# Substitutions in a minibinder against a Rotaria MD-2-related lipid-recognition domain-containing protein

The target is an MD-2-related lipid-recognition domain-containing protein from Rotaria.

Target sequence: MISYLFMILISLAAVKGQYKFENCGTASDVIQLTHLEINPHPMKIPSSVIFSLHVDASADVISPIKTEFKLSKATWIGNIQVPCTDGVGSCTYDDWCVFCKTCSCPILAGKQIMNMPMEVSTSVPTGEYSVEIRLTSKTGQKGCVKITKIKVEK

Starting binder sequence: QKEEAEKALEAFKEFVKDYPLRSFEAFEVNGIFVFYAVFEKEEENGKKKKAVFAFYNPKENAIFVDDSEDFFYFPLKEQQ

Folding the sequences together gives this model.
Amino acid sequence: MISYLFMILISLAAVKGQYKFENCGTASDVIQLTHLEINPHPMKIPSSVIFSLHVDASADVISPIKTEFKLSKATWIGNIQVPCTDGVGSCTYDDWCVFCKTCSCPILAGKQIMNMPMEVSTSVPTGEYSVEIRLTSKTGQKGCVKITKIKVEK
Amino acid sequence: QKEEAEKALEAFKEFVKDYPLRSFEAFEVNGIFVFYAVFEKEEENGKKKKAVFAFYNPKENAIFVDDSEDFFYFPLKEQQ
């Protein structure tokens, strides 16, 4: 017997495509993402968006921390990597700690929350995006995070 | 292959000839030529930029522009 309350709960679980994350490195990577919030989502352009990255670091991660973004857009021919153009797209930065001015550095061991602000201008094509963020410290400590089903709207 | 790439570039140049193109990147995915184009126009309150993906399919001799809310199709004029 399915109660009316269970039918309501099933309806409340009906989900618009929600973003997802995964760790794309190895289990031995020093930086592991444990939780992600994107606020606002979907992203209405133009907007200021905060990526709240909750990480568990098994050791202190000392700057400089090389940061590689691989941004892809869903298109009718598949996912297409967005080139780096004027600091937008699949860009590489010498140091996470310079890129993310609101982030504490070094990334201390333990549970950390890194609030990464992103400006999403009207110039950005609307649609669905994925991003891979690869971090490599000077001493070779690593992290890899992949975020999918990111929505950009007018 | 080289001939198709040249046609794709010529089609792209025709597509953008009347727009304030700042830069583009070109590459190929599964036989489709892809152009990531950035346009920039000076306005009184500063520069305005717009980026688009444009696609040239050699089999159709046409440019498609992908903006998921404004997707549209630009058939090329016959060059014959």

All structures and binding changes come from a model's prediction of each variant's interface, not from measurement.

## The central strands and the loop before helix 2

The starting design serves as the reference. The first mutant carries Y36->R in binder strand 2, where the tyrosine rests against target V82 and P83. Predicted binding is greatly reduced, and the binder cannot be placed reliably on the target. A flexible, charged side chain is probably a poor replacement for a ring on this nonpolar patch.

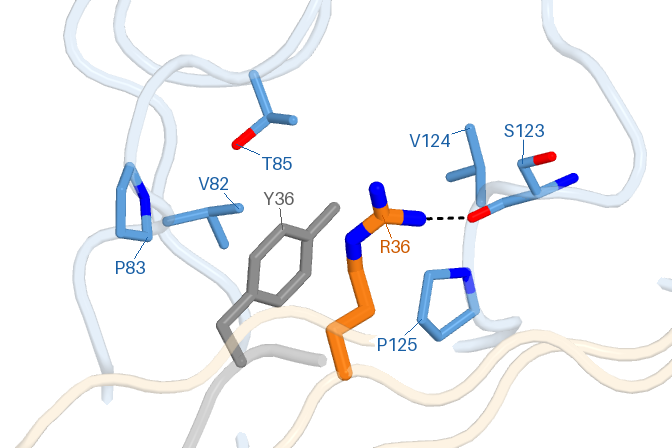
Y36->R near target V82 and P83, with the old side chain in gray, the new one in orange and target residues in blue. These views use one predicted model apiece and draw its polar contacts as dashes; the description keeps to bonds found in a majority of the models.

The next mutant combines F53->I in strand 3 with E69->N in helix 2. Binder F53 lies against target K73, I80 and V82, and binder E69 against target K154. The modelled interaction gets weaker. The isoleucine keeps target K73 and I80 but misses V82, while the asparagine has no stable partner. Reduced hydrophobic coverage is a plausible cause, though either substitution could contribute.

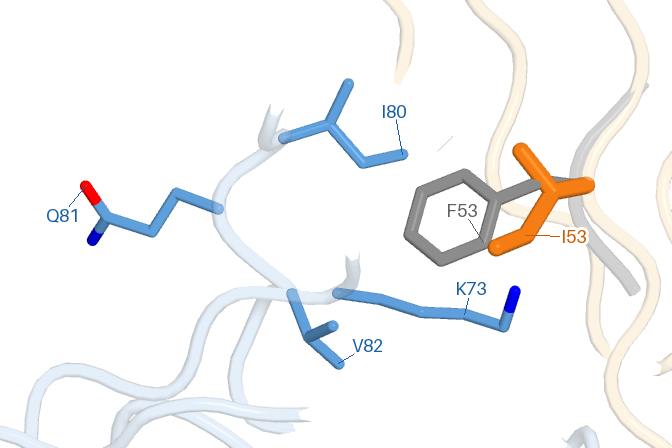
F53->I beside target K73, I80 and V82.

D66->Q and E69->K replace two acidic binder residues. The loop aspartate forms a salt bridge with target K73 and touches T75, and the glutamate meets target K154. This mutant is a poorer predicted binder. The glutamine retains only target T75, and the new lysine makes no lasting contact. Binder D67 loses its hydrogen bond to target T126, binder D70 loses its salt bridge to target K154, and binder K50 now lies near that same lysine. The shift toward positive charge probably suits these target lysines poorly.

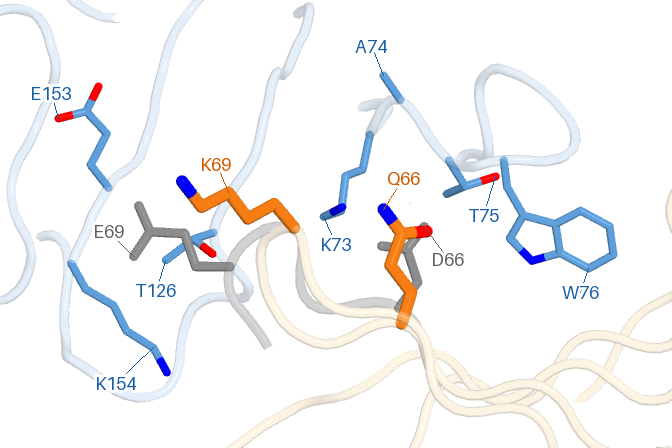
D66->Q and E69->K with target K73, T75, T126 and K154.

V52->W alters a strand 3 residue that only grazes target P125, and the accompanying D67->T alters the loop residue hydrogen-bonded to target T126. The pair underperforms in silico. The tryptophan finds no consistent partner, the threonine merely brushes target P125 and T126, and the salt bridge from binder D70 to target K154 disappears. The added bulk seems to offer nothing in return for the lost polar contacts.

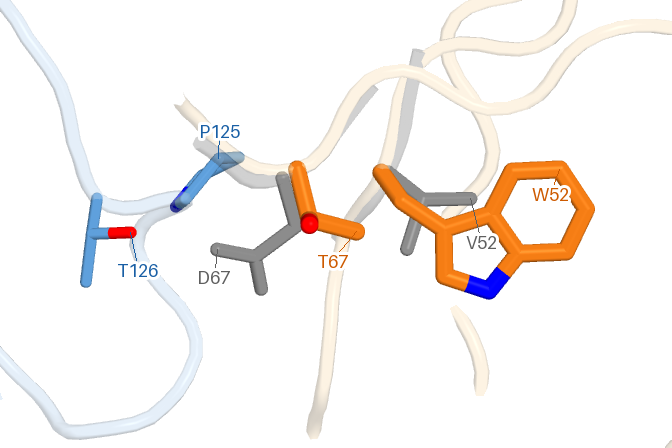
V52->W and D67->T near target P125 and T126.

## Strand 1 at target I80

F27->I is a single substitution in strand 1, where the phenylalanine sits against target I80. Predicted binding is reduced. The isoleucine scarcely reaches that residue, and binder D70 again loses its salt bridge to target K154. The shorter, branched side chain may give up packing without supplying another interaction.

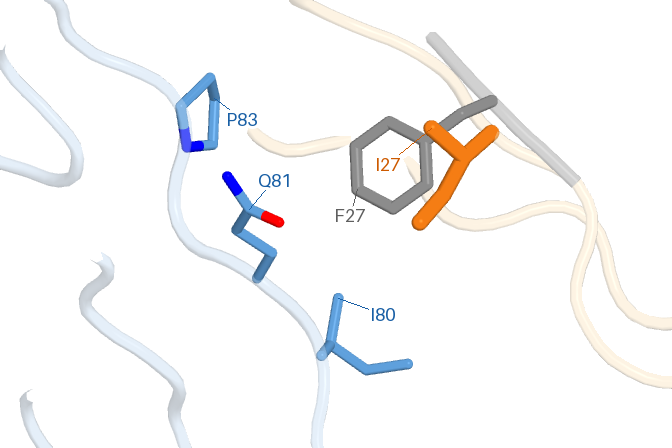
F27->I beside target I80, Q81 and P83.

The same phenylalanine is replaced in F27->R, together with E69->A, which removes the glutamate lying against target K154. Predicted binding is essentially unchanged, and the starting design remains the reference. The arginine lightly touches target Q81, and the alanine target T126. A ring at binder position 27 is thus dispensable in this combination, although these faint contacts do not explain why the pair fares better than isoleucine alone.

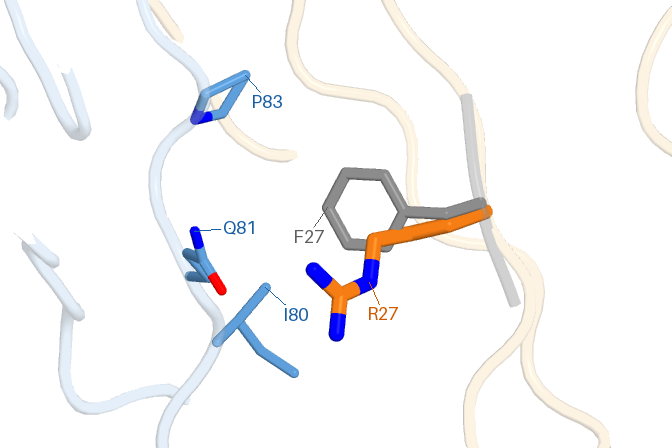
F27->R beside target I80, Q81 and P83.

## Strand 3 along target S123, and the neighboring strands

K50->M in strand 3 is paired with F64->Y in strand 4. Both original residues make marginal contacts, the lysine with target T122 and S123 and the phenylalanine with target W76. The result is a poorer predicted binder. The tyrosine settles against target W76, but the methionine stays peripheral and the bridge from binder D70 to target K154 is lost. The local contacts do not clearly account for the decline.

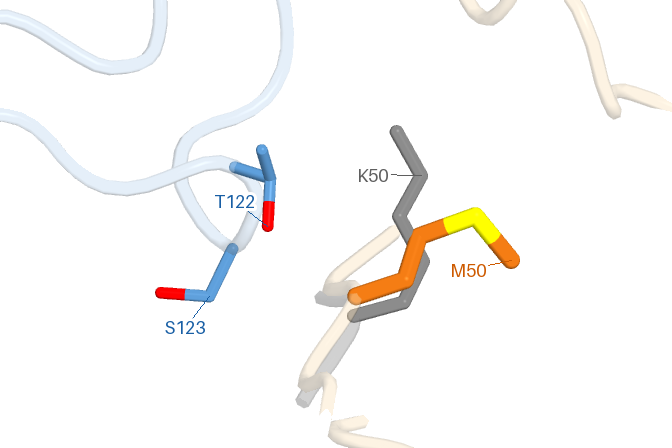
K50->M near target T122 and S123.

A51->N changes a strand 3 residue whose backbone hydrogen-bonds to that of target S123 and which also touches target P125. The modelled interaction gets stronger, and this mutant becomes the reference. The asparagine preserves both contacts and adds packing against target S123, as do binder K49 and K50. A modestly larger polar side chain appears to seat the strand more snugly along this target loop.

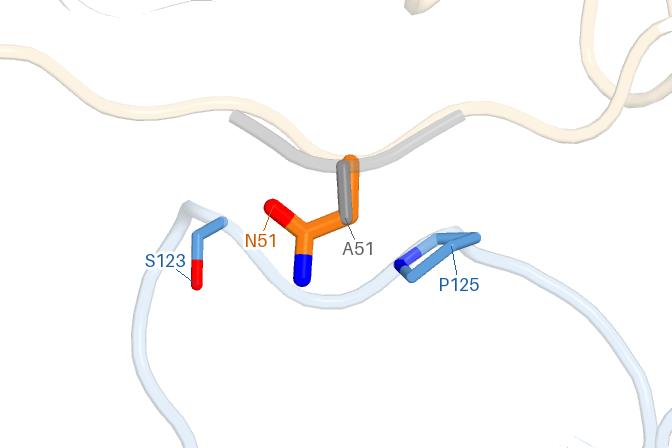
A51->N with target S123 and P125.

With binder N51 carried forward, the next mutant adds F27->V and K49->S. In the reference, the phenylalanine covers target I80 and P83, while the lysine forms a salt bridge with target D86 and touches S123. Predicted binding falls sharply, and no dependable bound arrangement emerges. Shortening both side chains plausibly removes a nonpolar contact and a charge pair at once, but their shares cannot be separated.

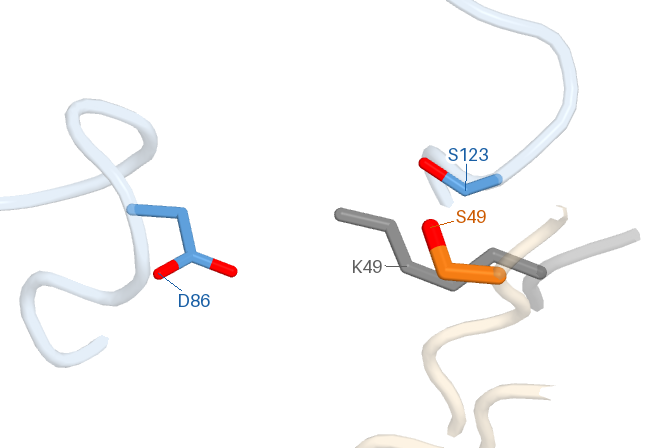
K49->S near target D86 and S123.

E25->A shortens a strand 1 residue lying on target P83, while N51->Y enlarges the residue beside target S123 and P125. This mutant underperforms the reference in silico. The tyrosine keeps the backbone hydrogen bond and its packing partners and also reaches target T85 and V88. However, the alanine hardly meets target P83, and binder K49 and K50 no longer rest on target S123. The ring may displace its neighbors, or the loss at position 25 may dominate.

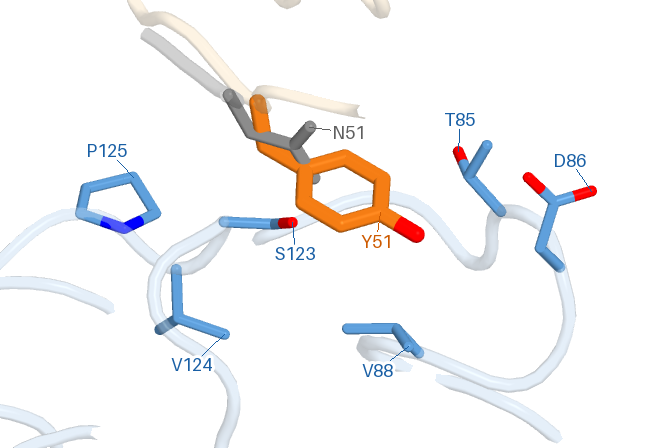
N51->Y among target T85, V88, S123 and P125.

Y36->T and F64->V exchange two binder rings for small branched side chains, the first at target V82 and P83 and the second at target W76. The modelled interaction gets much weaker, leaving the binder's placement uncertain. Together with the Y36->R result, this suggests that the tyrosine is an anchor, although position 64 may also contribute here.

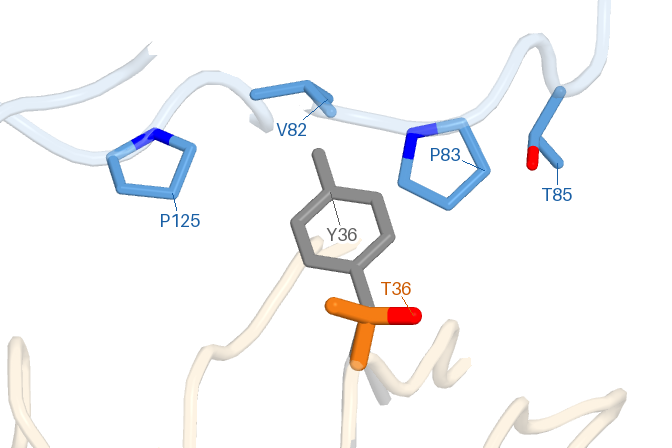
Y36->T near target V82, P83, T85 and P125.

## Strands 1 and 2 and the target segment from W76 to D86

E28->I affects a strand 1 residue with no persistent target contact. Predicted binding is reduced. The isoleucine likewise stays clear of the target, while binder V29 gains contact with target I77 and binder K49 loses its packing against target S123. The effect seems indirect, and these shifts offer no clear explanation.

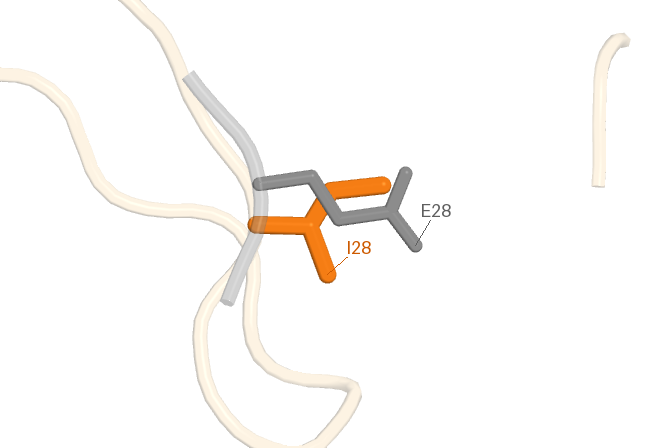
E28->I, with no target residue close enough to be drawn.

V29->H in strand 1 comes with F64->K in strand 4. The valine contacts target I80, and the phenylalanine target W76. The mutant is a better predicted binder and becomes the reference, carrying both substitutions forward alongside N51. Each new side chain keeps its predecessor's partner. Histidine can present a flat face to isoleucine, and lysine can lay its aliphatic chain and positive charge against a tryptophan ring. Either might help, but neither is tested alone.

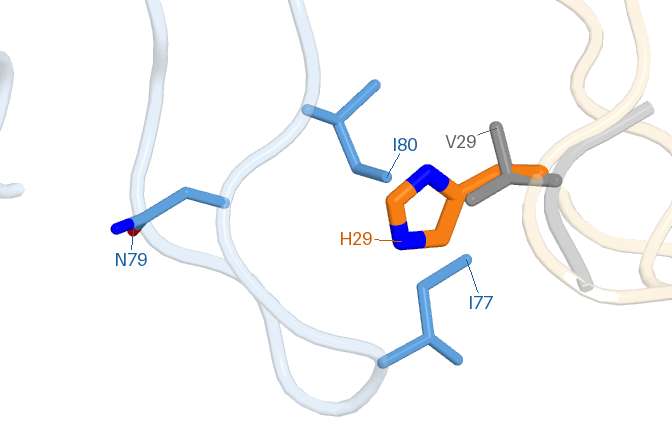
V29->H beside target I77, N79 and I80.

E25->H replaces the binder glutamate that rests on target P83. The modelled interaction stays about as strong, and the substitution is not kept. The histidine maintains that packing and adds a hydrogen bond to target T85, while binder K49 loses contact with target S123. The gain and loss may offset each other.

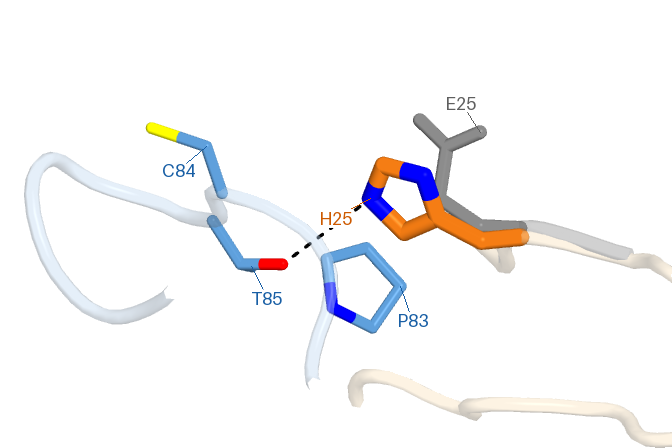
E25->H with target P83, C84 and T85.

V34->W in strand 2 and E69->I in helix 2 change two lightly engaged residues. The valine just reaches target I77 and I80, and the glutamate now only skims target K154. The mutant underperforms by a wide margin in silico. The tryptophan presses against target W76 and I77, whereas the isoleucine has no regular partner. Binder F53 and F55 gain contacts, but binder K50 loses a hydrogen bond to the backbone of target V124, and binder D66 no longer packs against target T75. The large ring may shift the sheet out of its favored fit, though its effect is not isolated.

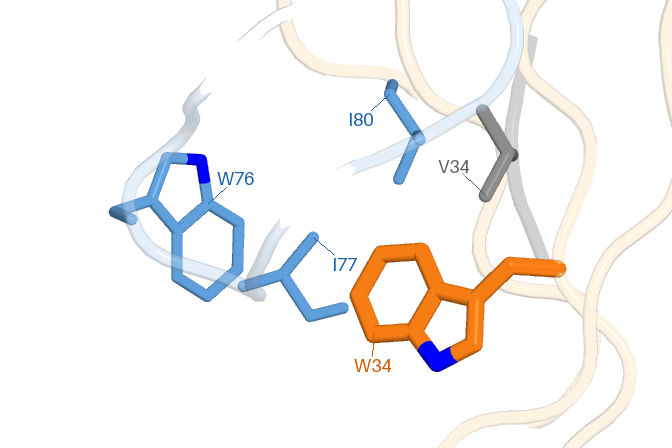
V34->W beside target W76, I77 and I80.

R22->L and H29->K both fall in strand 1, where the arginine forms a salt bridge with target D86 and the histidine lies on target I80. Predicted binding is strongly reduced. The lysine keeps target I80 and hydrogen-bonds to the backbone of target N79, but the leucine is left without a partner. Binder K49 also loses its packing against target S123, and binder K50 its bond to target V124. Loss of the charge pair is a likely contributor, although the two substitutions are not separated.

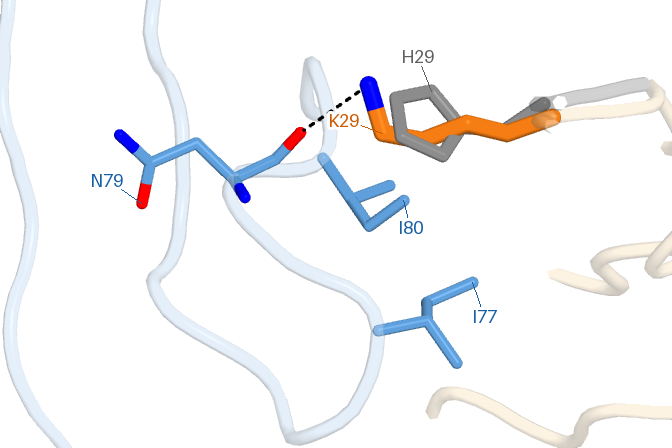
H29->K near target I77, N79 and I80.

## Binder position 51 and the target loop from T122 to P125

N51->A restores the original alanine where the asparagine packs against target S123 and P125. The modelled interaction gets weaker. The backbone hydrogen bond and the contact with target P125 survive, but this residue's packing against target S123 does not. This mirrors A51->N and supports a contribution from the asparagine side chain itself.

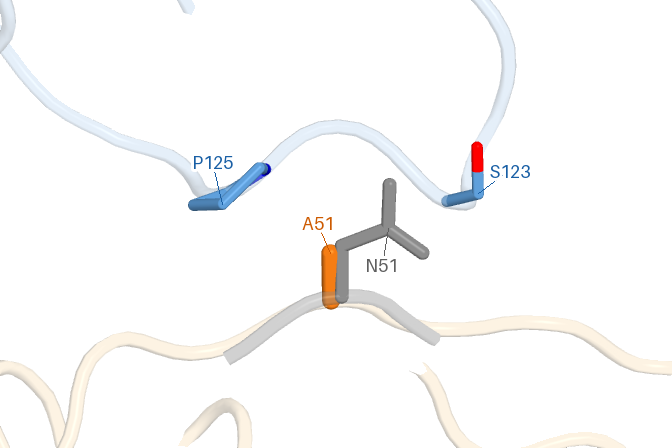
N51->A with target S123 and P125.

N51->G removes that side chain from target S123 and P125 altogether. This is a far poorer predicted binder. The backbone hydrogen bond moves from target S123 to T122, binder Y36 leaves target V82 and P83 for S123 and P125, and binder K49 loses its salt bridge to target D86. Glycine is flexible and a weak strand former, so it probably lets the pairing slip out of register.

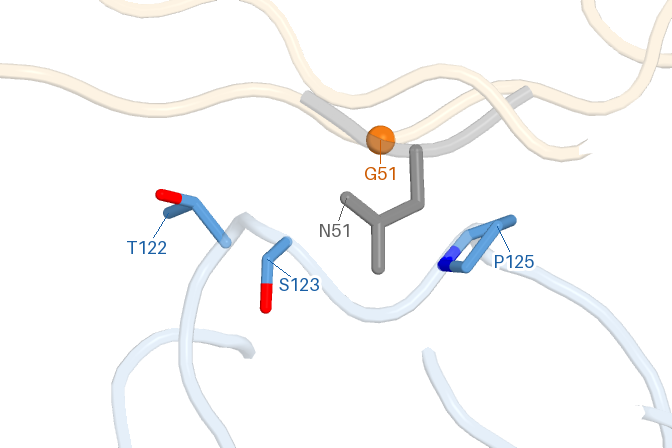
N51->G near target T122, S123 and P125.

N51->E puts an acid at the same site beside target S123 and P125, while D66->A removes the loop aspartate that pairs with target K73 and touches T75. Predicted binding drops steeply. The glutamate retains the backbone bond and the contact with target P125, and adds a hydrogen bond to target S123. The alanine has no stable contact, binder F27 loses target P83, and binder K50 loses target S123 and V124. The missing salt bridge and the new charge at position 51 are both plausible causes.

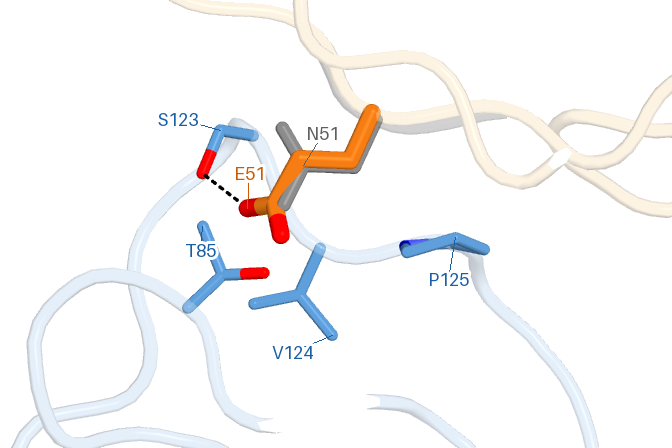
N51->E among target T85, S123, V124 and P125.

## The resulting interface

The best design carries V29->H, A51->N and F64->K, and is a far better predicted binder than the starting design, with a confidently modelled interface.

Final binder sequence: QKEEAEKALEAFKEFVKDYPLRSFEAFEHNGIFVFYAVFEKEEENGKKKKNVFAFYNPKENAIKVDDSEDFFYFPLKEQQ

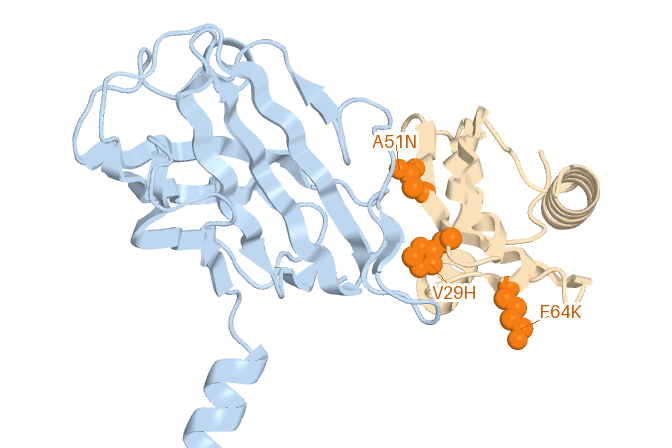
The whole final complex, with the target in pale blue, the binder in pale orange and the side chains that differ from the start as orange spheres.

The predictions favor a binder sheet that covers the target's nonpolar residues between W76 and P83. Binder Y36 lies on target V82 and P83, binder F53 on target I80 and V82, binder F55 on target W76 and I77, and binder I32 on target I77. The case for an aromatic side chain is strongest at position 36 and suggestive at 53, while positions 32 and 55 are not varied. Binder F27 is preferred to isoleucine, although arginine is tolerated alongside E69->A. Polar residues that can still pack also suit this surface, with binder H29 and K64 favored as a pair at target I80 and W76.

Along the target loop at S123, the predictions favor backbone pairing through binder position 51, with asparagine the best side chain tried and binder K50 bonding to the neighboring target backbone. They also favor keeping complementary charges, with binder R22 and K49 at target D86 and binder D66 at target K73, although each is changed only in double mutants.

The clearest changes to avoid are glycine at binder position 51 and loss of the ring at 36. Mutants that remove those charge pairs, or add bulky rings at binder positions 34, 51 or 52, also have reduced predicted binding, even when they gain new contacts.